Substitutions in a minibinder against a weevil peptidase C1A domain

The target was a peptidase C1A papain C-terminal domain-containing protein from Curculionidae.

Target sequence: MNKSDAFAIENSGESYVDIAEADEKGLELAIATLGPVAAAIDASKDGFQFYSDGIYYDPDCGRTQAEMNHAVLVVGYGQEPNGQKYWLVKNSYGPQWGIGGYVRMAKDANNHCGIANEASYPLV

Starting binder sequence: MRRPSDARFNRALKRAFFAEVARILKRHRASREETADLYQAYASAFLRLNRGMDIDPRDIAEVRRDPRKRRILEEGLRVLEELLRRQ

Backbone model:
């Protein structure tokens, strides 16, 4: 991690830990060791807005910092029997959206929707 | 738009806001679950308000249904709006 990617703890009581920008492996490790991580994504595409099942992947989903427009909780990850990997994501739209309020988003798919761009974990 | 060209500024504002968020959550003795939900809601609010956009009601809908989380959220949103106004 270089210094431009970090809002690193500078003293005891620091309020959050940033995951290295675009580092999906770092995000995976953070979830495994720290717990749910807040992540910024591009949520503007219809596939996300009307998500209902499966692993969400849209090749046109924004991946740049400027395209991030929504924060979600990444609560886990997994892999389908066919090898497809996903992030288990809790949205904020309520339980009637998606699968009980959750979405599976493509994982290790070149930082899909920018999910590893501004991921952070609060230190409270 | 200020995000790419204001990276250093955005980090300072983000750090200031989330330091206040930590103080608020600590004062209210927020649980780990409450902290995760509120932090996500604050992060969405920060992304939008820092860009001069309104908060999307859906970004905070889940938190707002819980009266305690809603009260804590609103306290931190007042802090964010004040910090942005001083910019």
């Amino acid at each position: 991690m270089n210094k431009s990617d970090a809002f690193a703890i500078e003293n005891s009581g620091e309020s959050y830990v940033d995951i290295a920008e675009a580092d999906e492996k770092g995000l995976e490790l953070a979830i495994a060791t720290l717990g749910p991580v807040a992540a910024a994504i591009d949520a503007s595409k219809d596939g996300f807005q009307f998500y209902s099942d499966g692993i969400y992947y849209d090749p046109d989903c924004g991946r740049t910092q400027a395209e991030m427009n929504h924060a979600v909780l990444v609560v886990g990850y997994g892999q389908e029997p066919n090898g497809q990997k996903y992030w288990l994501v809790k949205n904020s739209y309520g339980p009637q959206w998606g699968i009980g309020g959750y979405v599976r988003m493509a994982k290790d798919a070149n930082n899909h929707c920018g999910i590893a761009n501004e991921a952070s974990y609060p230190l409270v | 738009m200020r995000r790419p060209s204001d990276a250093r500024f955005n980090r300072a504002l983000k750090r200031a806001f989330f330091a206040e968020v930590a103080r608020i959550l600590k004062r209210h003795r927020a649980s780990r679950e409450e902290t995760a939900d509120l932090y996500q809601a604050y992060a969405s609010a920060f992304l939008r308000l820092n860009r001069g956009m309104d908060i999307d009601p859906r970004d905070i809908a889940e938190v707002r249904r819980d009266p305690r989380k809603r009260r804590i959220l609103e306290e931190g949103l007042r802090v964010l709006e004040e910090l942005l106004r001083r910019q």

All structures and outcomes described here were computed, and binding was never measured.

1. The binder substitution p.Arg11Lys, in helix 1, left predicted binding essentially unchanged. Neither arginine nor lysine made lasting contact with the target, and the positive charge was conserved. The starting design remained the template, meaning the best design so far and the basis of the next candidate.

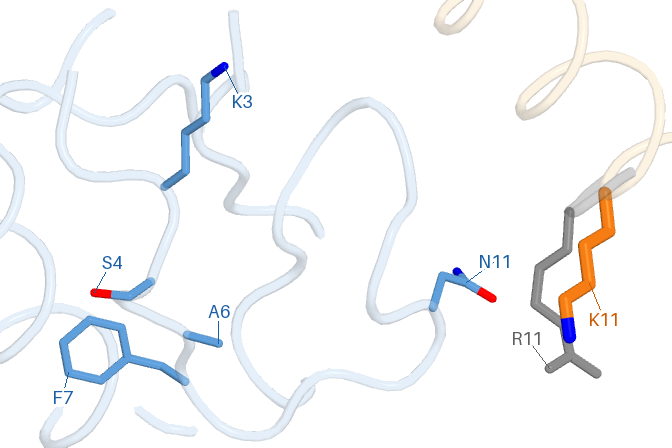
The binder's p.Arg11Lys near target Phe7 and Asn11, with the old side chain gray, the new one orange and target residues blue. Each close-up shows one of several predicted models, with close polar atoms joined by dashes; only those that persist from model to model count as bonds in the text.

2. The candidate p.Ala43Leu + p.Leu47Glu came out behind in the prediction. In helix 2, Leu43 filled more space than alanine, resting against target Ala38 and Ala71. Glu47 gave up leucine's contact with target His70 and placed a negative charge near target Glu118, while binder Arg51, Arg58 and Asp59 lost backbone hydrogen bonds. Charge repulsion was a plausible cause, although crowding by Leu43 could not be excluded.

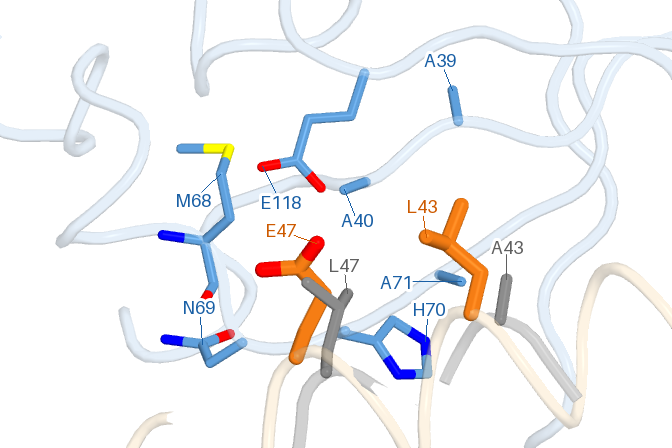
The binder's p.Ala43Leu + p.Leu47Glu with target Ala40, His70, Ala71 and Glu118.

3. With p.Ala19Glu, in helix 1, the candidate finished level with the template in silico. Glutamate only grazed target Ser15, as alanine had, so its carboxylate found no bonding partner. Binder Tyr39 lost contact with target Tyr16 at no evident net cost.

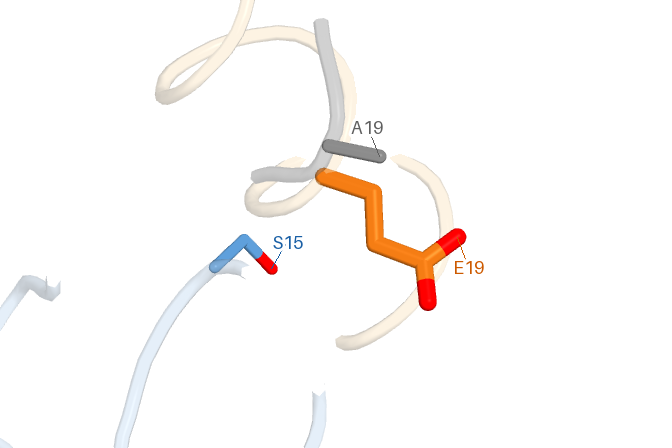
The binder's p.Ala19Glu beside target Ser15.

4. The substitution p.Leu47Ile made no appreciable difference to predicted binding. Isoleucine kept leucine's contacts with target Ala40 and His70 and also reached Asn69. Binder Gln40 gained a hydrogen bond to the backbone of target Lys90, while binder Arg58 and Asp59 lost their backbone bonds to target Ser92. The site appeared to accept either branched, nonpolar side chain, and leucine was retained.

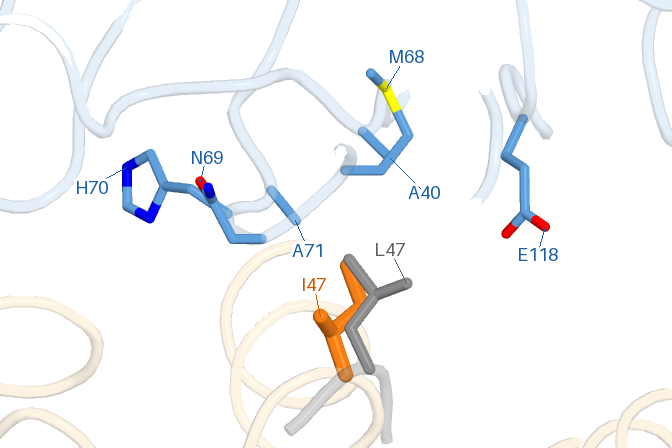
The binder's p.Leu47Ile among target Ala40, Asn69 and His70.

5. The pair p.Arg11Trp + p.Arg65His underperformed the template by a wide margin in silico. Where Arg11 had made no stable contact, tryptophan brushed target Tyr16, Glu21, Gln65 and Asn117. In helix 3, His65 lost arginine's faint contact with target Gly94 and Pro95. The binder shifted, forming some new contacts but separating its Lys14 and Tyr39 from target Tyr16 and its Thr35 from target Val124. The bulky indole may have encouraged this movement, but neither substitution was tested alone.

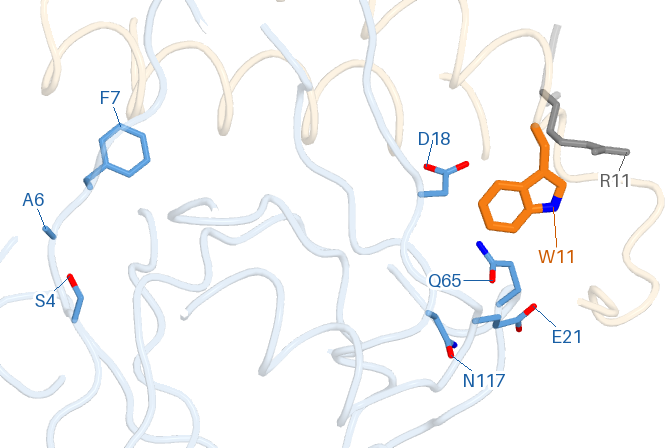
The binder's p.Arg11Trp with target Glu21, Gln65 and Asn117.

6. The combination p.Arg32Tyr + p.Asp59Phe was predicted to impair binding severely. In the template, Arg32 of helix 2 hydrogen-bonded to target Tyr121 and the backbone of Leu34. Asp59 of helix 3 bonded to target His70 and formed a backbone hydrogen bond with Ser92. With aromatic rings replacing both charged groups, the binder could not be placed reliably, so no new contacts could be assigned. Lost polar bonds and added bulk were both possible causes.

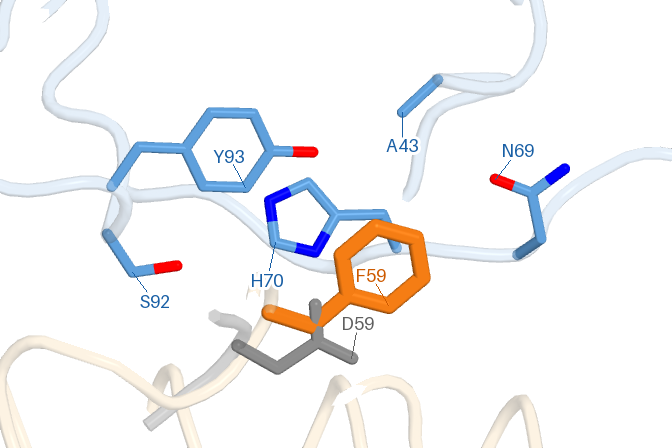
The binder's p.Asp59Phe near target His70 and Ser92.

7. Carrying p.Arg32Gly alone, the candidate was expected to be a weaker binder. Glycine lost the hydrogen bonds to target Leu34 and Tyr121, and binder Ala36 came away from target Leu73; a new contact between binder Arg15 and target Tyr16 did not compensate. The result suggested that arginine's long hydrogen-bond donor helped secure helix 2, although glycine's poor helix propensity may also have contributed.

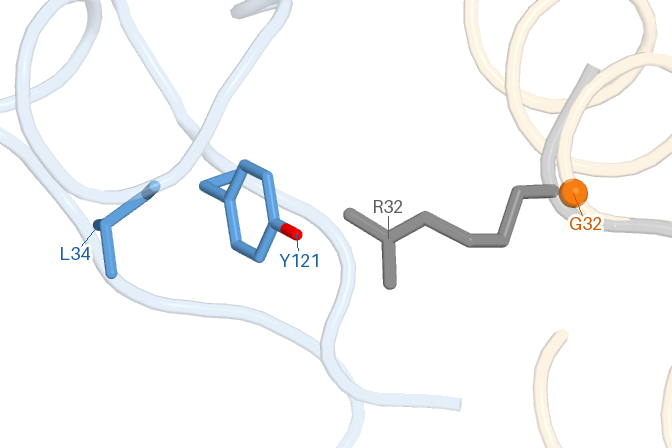
The binder's p.Arg32Gly opposite target Leu34 and Tyr121.

8. The candidate p.Gln40Asp + p.Asp59Gln fell far behind in the prediction. Gln40, in helix 2, had lain along target strand residues Ala71, Val72 and Leu73 and hydrogen-bonded to the Ala71 backbone. Aspartate is shorter and cannot ordinarily donate a side-chain hydrogen bond, while Gln59 removed the negative charge beside target His70. Either change could have been damaging, and the modelled placement was too uncertain to reveal new contacts.

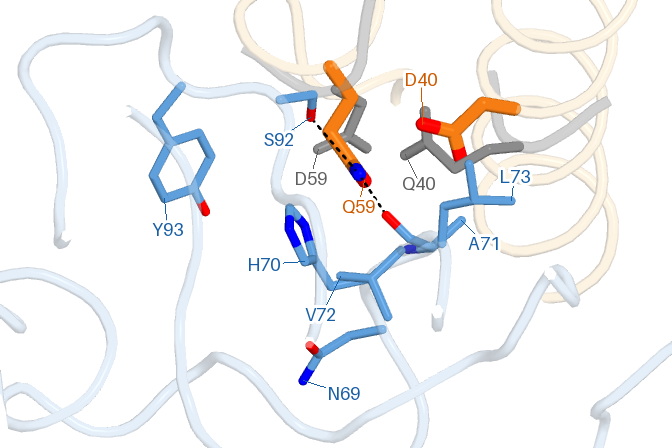
The binder's p.Gln40Asp + p.Asp59Gln with target His70, Ala71, Val72, Leu73 and Ser92.

9. For p.Lys14Leu + p.Ala36Val, a much weaker binder was expected. In helix 1, Leu14 still lay against target Tyr16 but could not keep lysine's salt bridge to target Asp18, which paired with binder Arg11 instead. Val36 retained alanine's contact with target Leu73. The binder nevertheless moved, parting its Thr35 from target Pro122 and its Gln40 from target Leu73. The lost charge, or a β-branched residue in a tight helical site, might have explained the result.

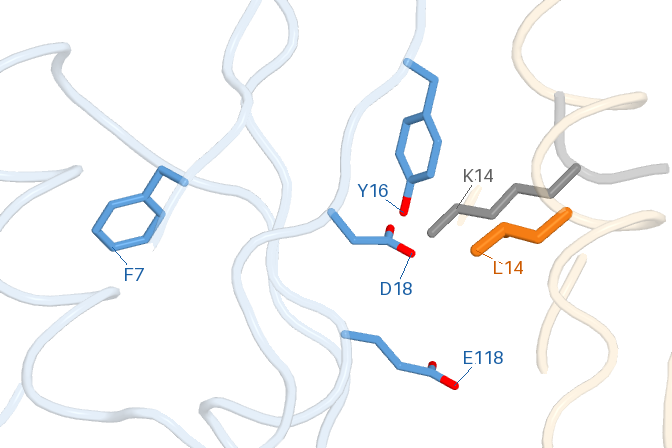
The binder's p.Lys14Leu beside target Tyr16 and Asp18.

10. Together, p.Leu25Gln + p.Arg48Tyr were predicted to impair binding greatly. In helix 2, Tyr48 leaned on target Asn69 and bonded to its backbone, where arginine had made only glancing contact, and binder Arg51 gained a salt bridge to target Glu118. In helix 1, however, Gln25 lost leucine's contact with target Val124. Binder Ala22 also left target Ser15, and binder Thr35 left target Pro122 and Val124. The new polar bonds apparently failed to offset this loosened packing, though the two substitutions could not be judged separately.

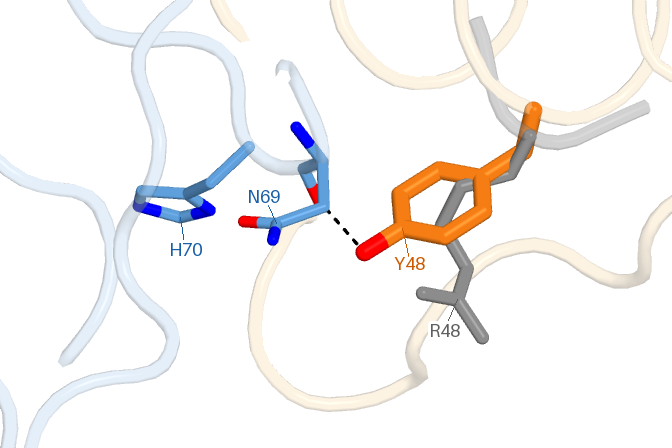
The binder's p.Arg48Tyr beside target Asn69 and His70.

11. The substitution p.Lys26Arg, in helix 1, came out ahead in the prediction. Lysine had only skimmed target Val124, whereas arginine lay against it and hydrogen-bonded to the backbone of target Leu123. With the charge conserved, the gain probably arose from the reach and flat, donor-rich shape of the guanidinium group. Binder Tyr39 lost contact with target Tyr16, but the candidate became the template.

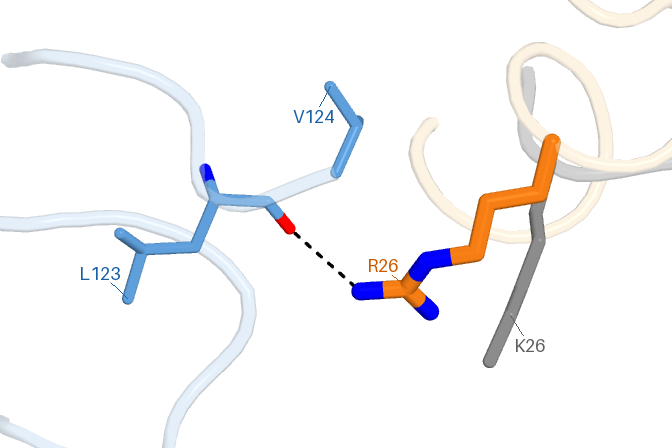
The binder's p.Lys26Arg with target Leu123 and Val124.

12. Applied to the new template, p.Arg26Ala underperformed sharply in silico. Alanine reached neither target Leu123 nor Val124, losing the hydrogen bond and the packing together. Because nothing else was substituted, this supported a direct role for Arg26 in holding the end of the target chain, and arginine stayed.

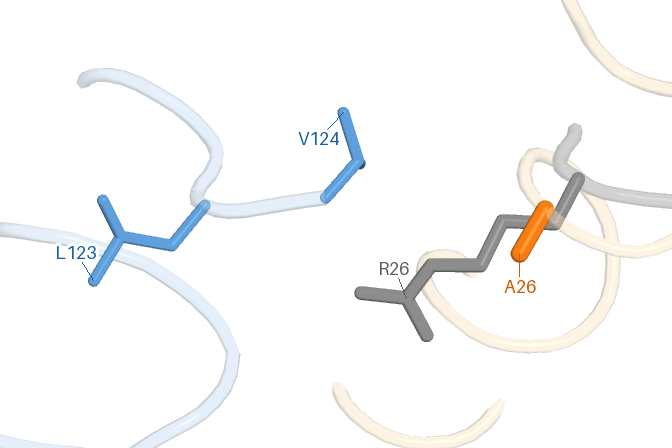
The binder's p.Arg26Ala opposite target Leu123 and Val124.

13. The candidate p.Tyr39Trp outperformed the template in silico. Tyrosine, in helix 2, had touched target Ala38, Ser120, Tyr121 and Pro122 and hydrogen-bonded to Ser120. Tryptophan kept that bond and the Pro122 contact, exchanging the other packing for contact with target Tyr16; binder Glu62 also stopped resting on target Ser92. The broader indole probably spanned the gap between Tyr16 and Pro122 better while still offering a hydrogen-bond donor. Trp39 was carried forward.

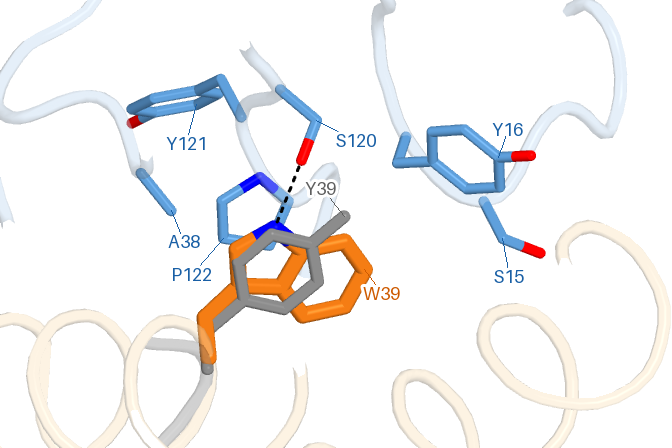
The binder's p.Tyr39Trp among target Tyr16, Ala38, Ser120, Tyr121 and Pro122.

14. The pair p.Ala19Asp + p.Ile60Phe was predicted to improve binding. Asp19 hydrogen-bonded to target Ser15, which alanine and, earlier, glutamate had only grazed, suggesting that the shorter acid was better positioned. Phe60, in helix 3, lightly touched target Ser92, where isoleucine had made no lasting contact. Binder Arg48 and Met53 also engaged target Asn69, and the backbone of binder Ala61 bonded to that of target Ser92. Neither substitution could be credited alone, and both entered the template.

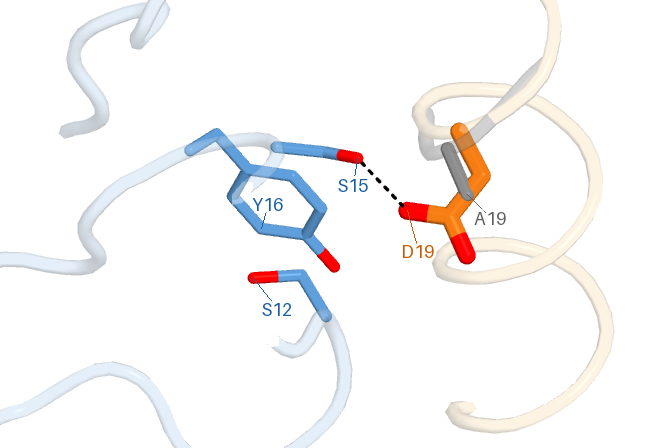
The binder's p.Ala19Asp near target Ser12, Ser15 and Tyr16.

15. Predicted binding held steady with p.Asp59Glu. The longer acid preserved the hydrogen bond to target His70 and gained a backbone bond with target Ser92, while binder Arg58 lost its own bond to that serine. Binder Ser44 also settled against target Ala71. Either carboxylate seemed able to serve His70, and aspartate was kept.

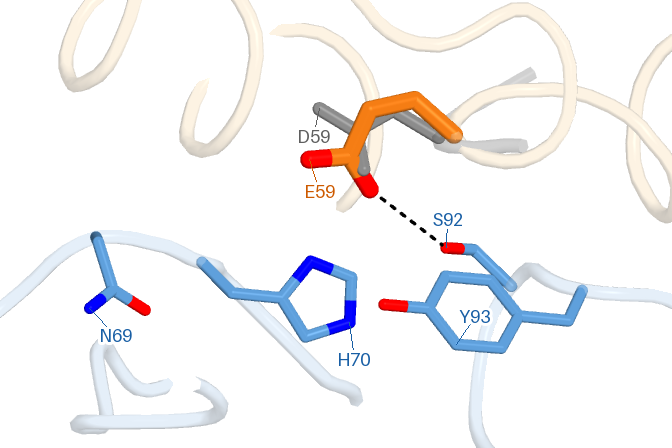
The binder's p.Asp59Glu with target His70 and Ser92.

16. The substitution p.Ala43Val came out neither ahead nor behind in the prediction. Alanine had been in light contact with target Ala38 and Ala71; valine sat more firmly against Ala71, as did neighboring binder Ser44. There was apparently room for a little more bulk, but filling it brought no clear benefit, and the template was unchanged.

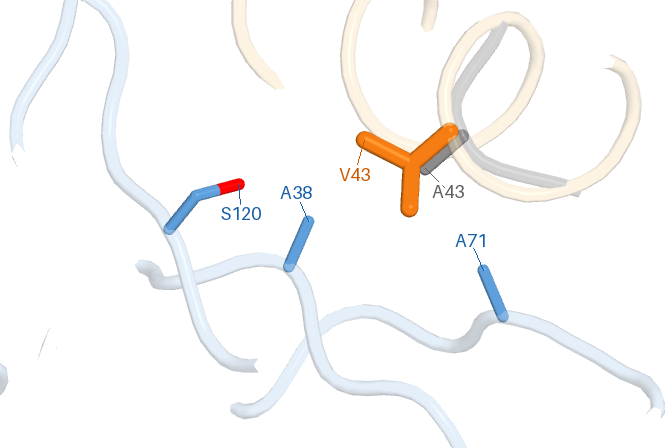
The binder's p.Ala43Val near target Ala38, Ala71 and Ser120.

17. With p.Arg65Leu, the candidate was expected to bind about as well as the template. Arginine and leucine both rested on target Pro95, suggesting that this helix 3 contact relied on aliphatic carbon rather than positive charge. Arginine was retained.

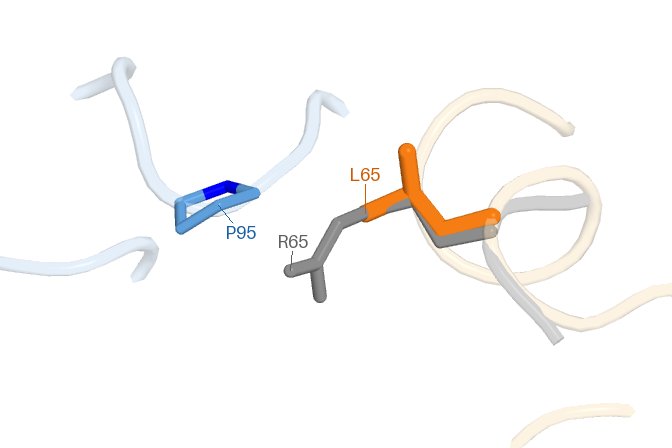
The binder's p.Arg65Leu beside target Pro95.

Candidate 14 was the best design overall, carrying p.Ala19Asp + p.Lys26Arg + p.Tyr39Trp + p.Ile60Phe. It came out far ahead of the starting design in the prediction, with a confidently modelled interface.

Final binder sequence: MRRPSDARFNRALKRAFFDEVARILRRHRASREETADLWQAYASAFLRLNRGMDIDPRDFAEVRRDPRKRRILEEGLRVLEELLRRQ

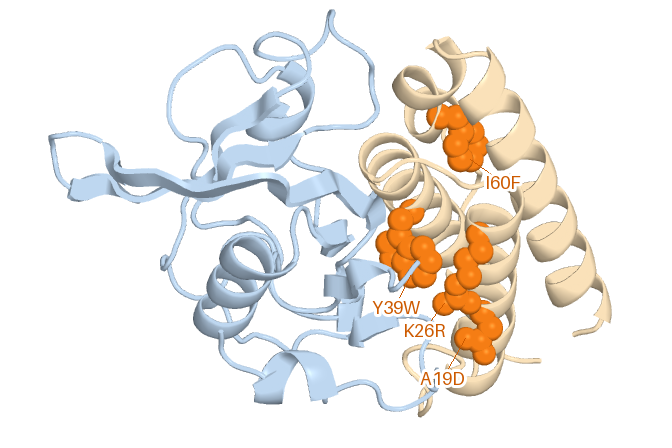
The final complex, with the target pale blue, the binder pale orange and the side chains that differ from the start as orange spheres.

The predictions favored a binder with arginine at position 26, reaching target Leu123 and Val124, and tryptophan at 39, spanning target Tyr16 and Pro122 while bonding to Ser120. They also favored keeping Arg32 as a donor to the backbone of target Leu34. Binder Asp19, bonded to target Ser15, and Phe60 were supported only as a pair.

The modelled interface further rested on binder Lys14 beside target Asp18, a small Ala36 against target Leu73, Gln40 along the target's Ala71 strand, a branched nonpolar residue at 47, and either acid at 59 facing target His70. Evidence that these were needed was less direct, since the unfavorable replacements all came in pairs. Lys11, Val43 and Leu65 were tolerated in the binder without predicted gain.

The predictions argued most clearly against stripping the side chain from binder position 26 or 32. They also suggested caution with an acid at 47 near target Glu118, bulk at 11, a polar residue at 25, and loss of the charge at 14 or 59. New contacts alone did not ensure better predicted binding: the favored candidates added them while keeping the binder seated against the target's Pro122 and Val124.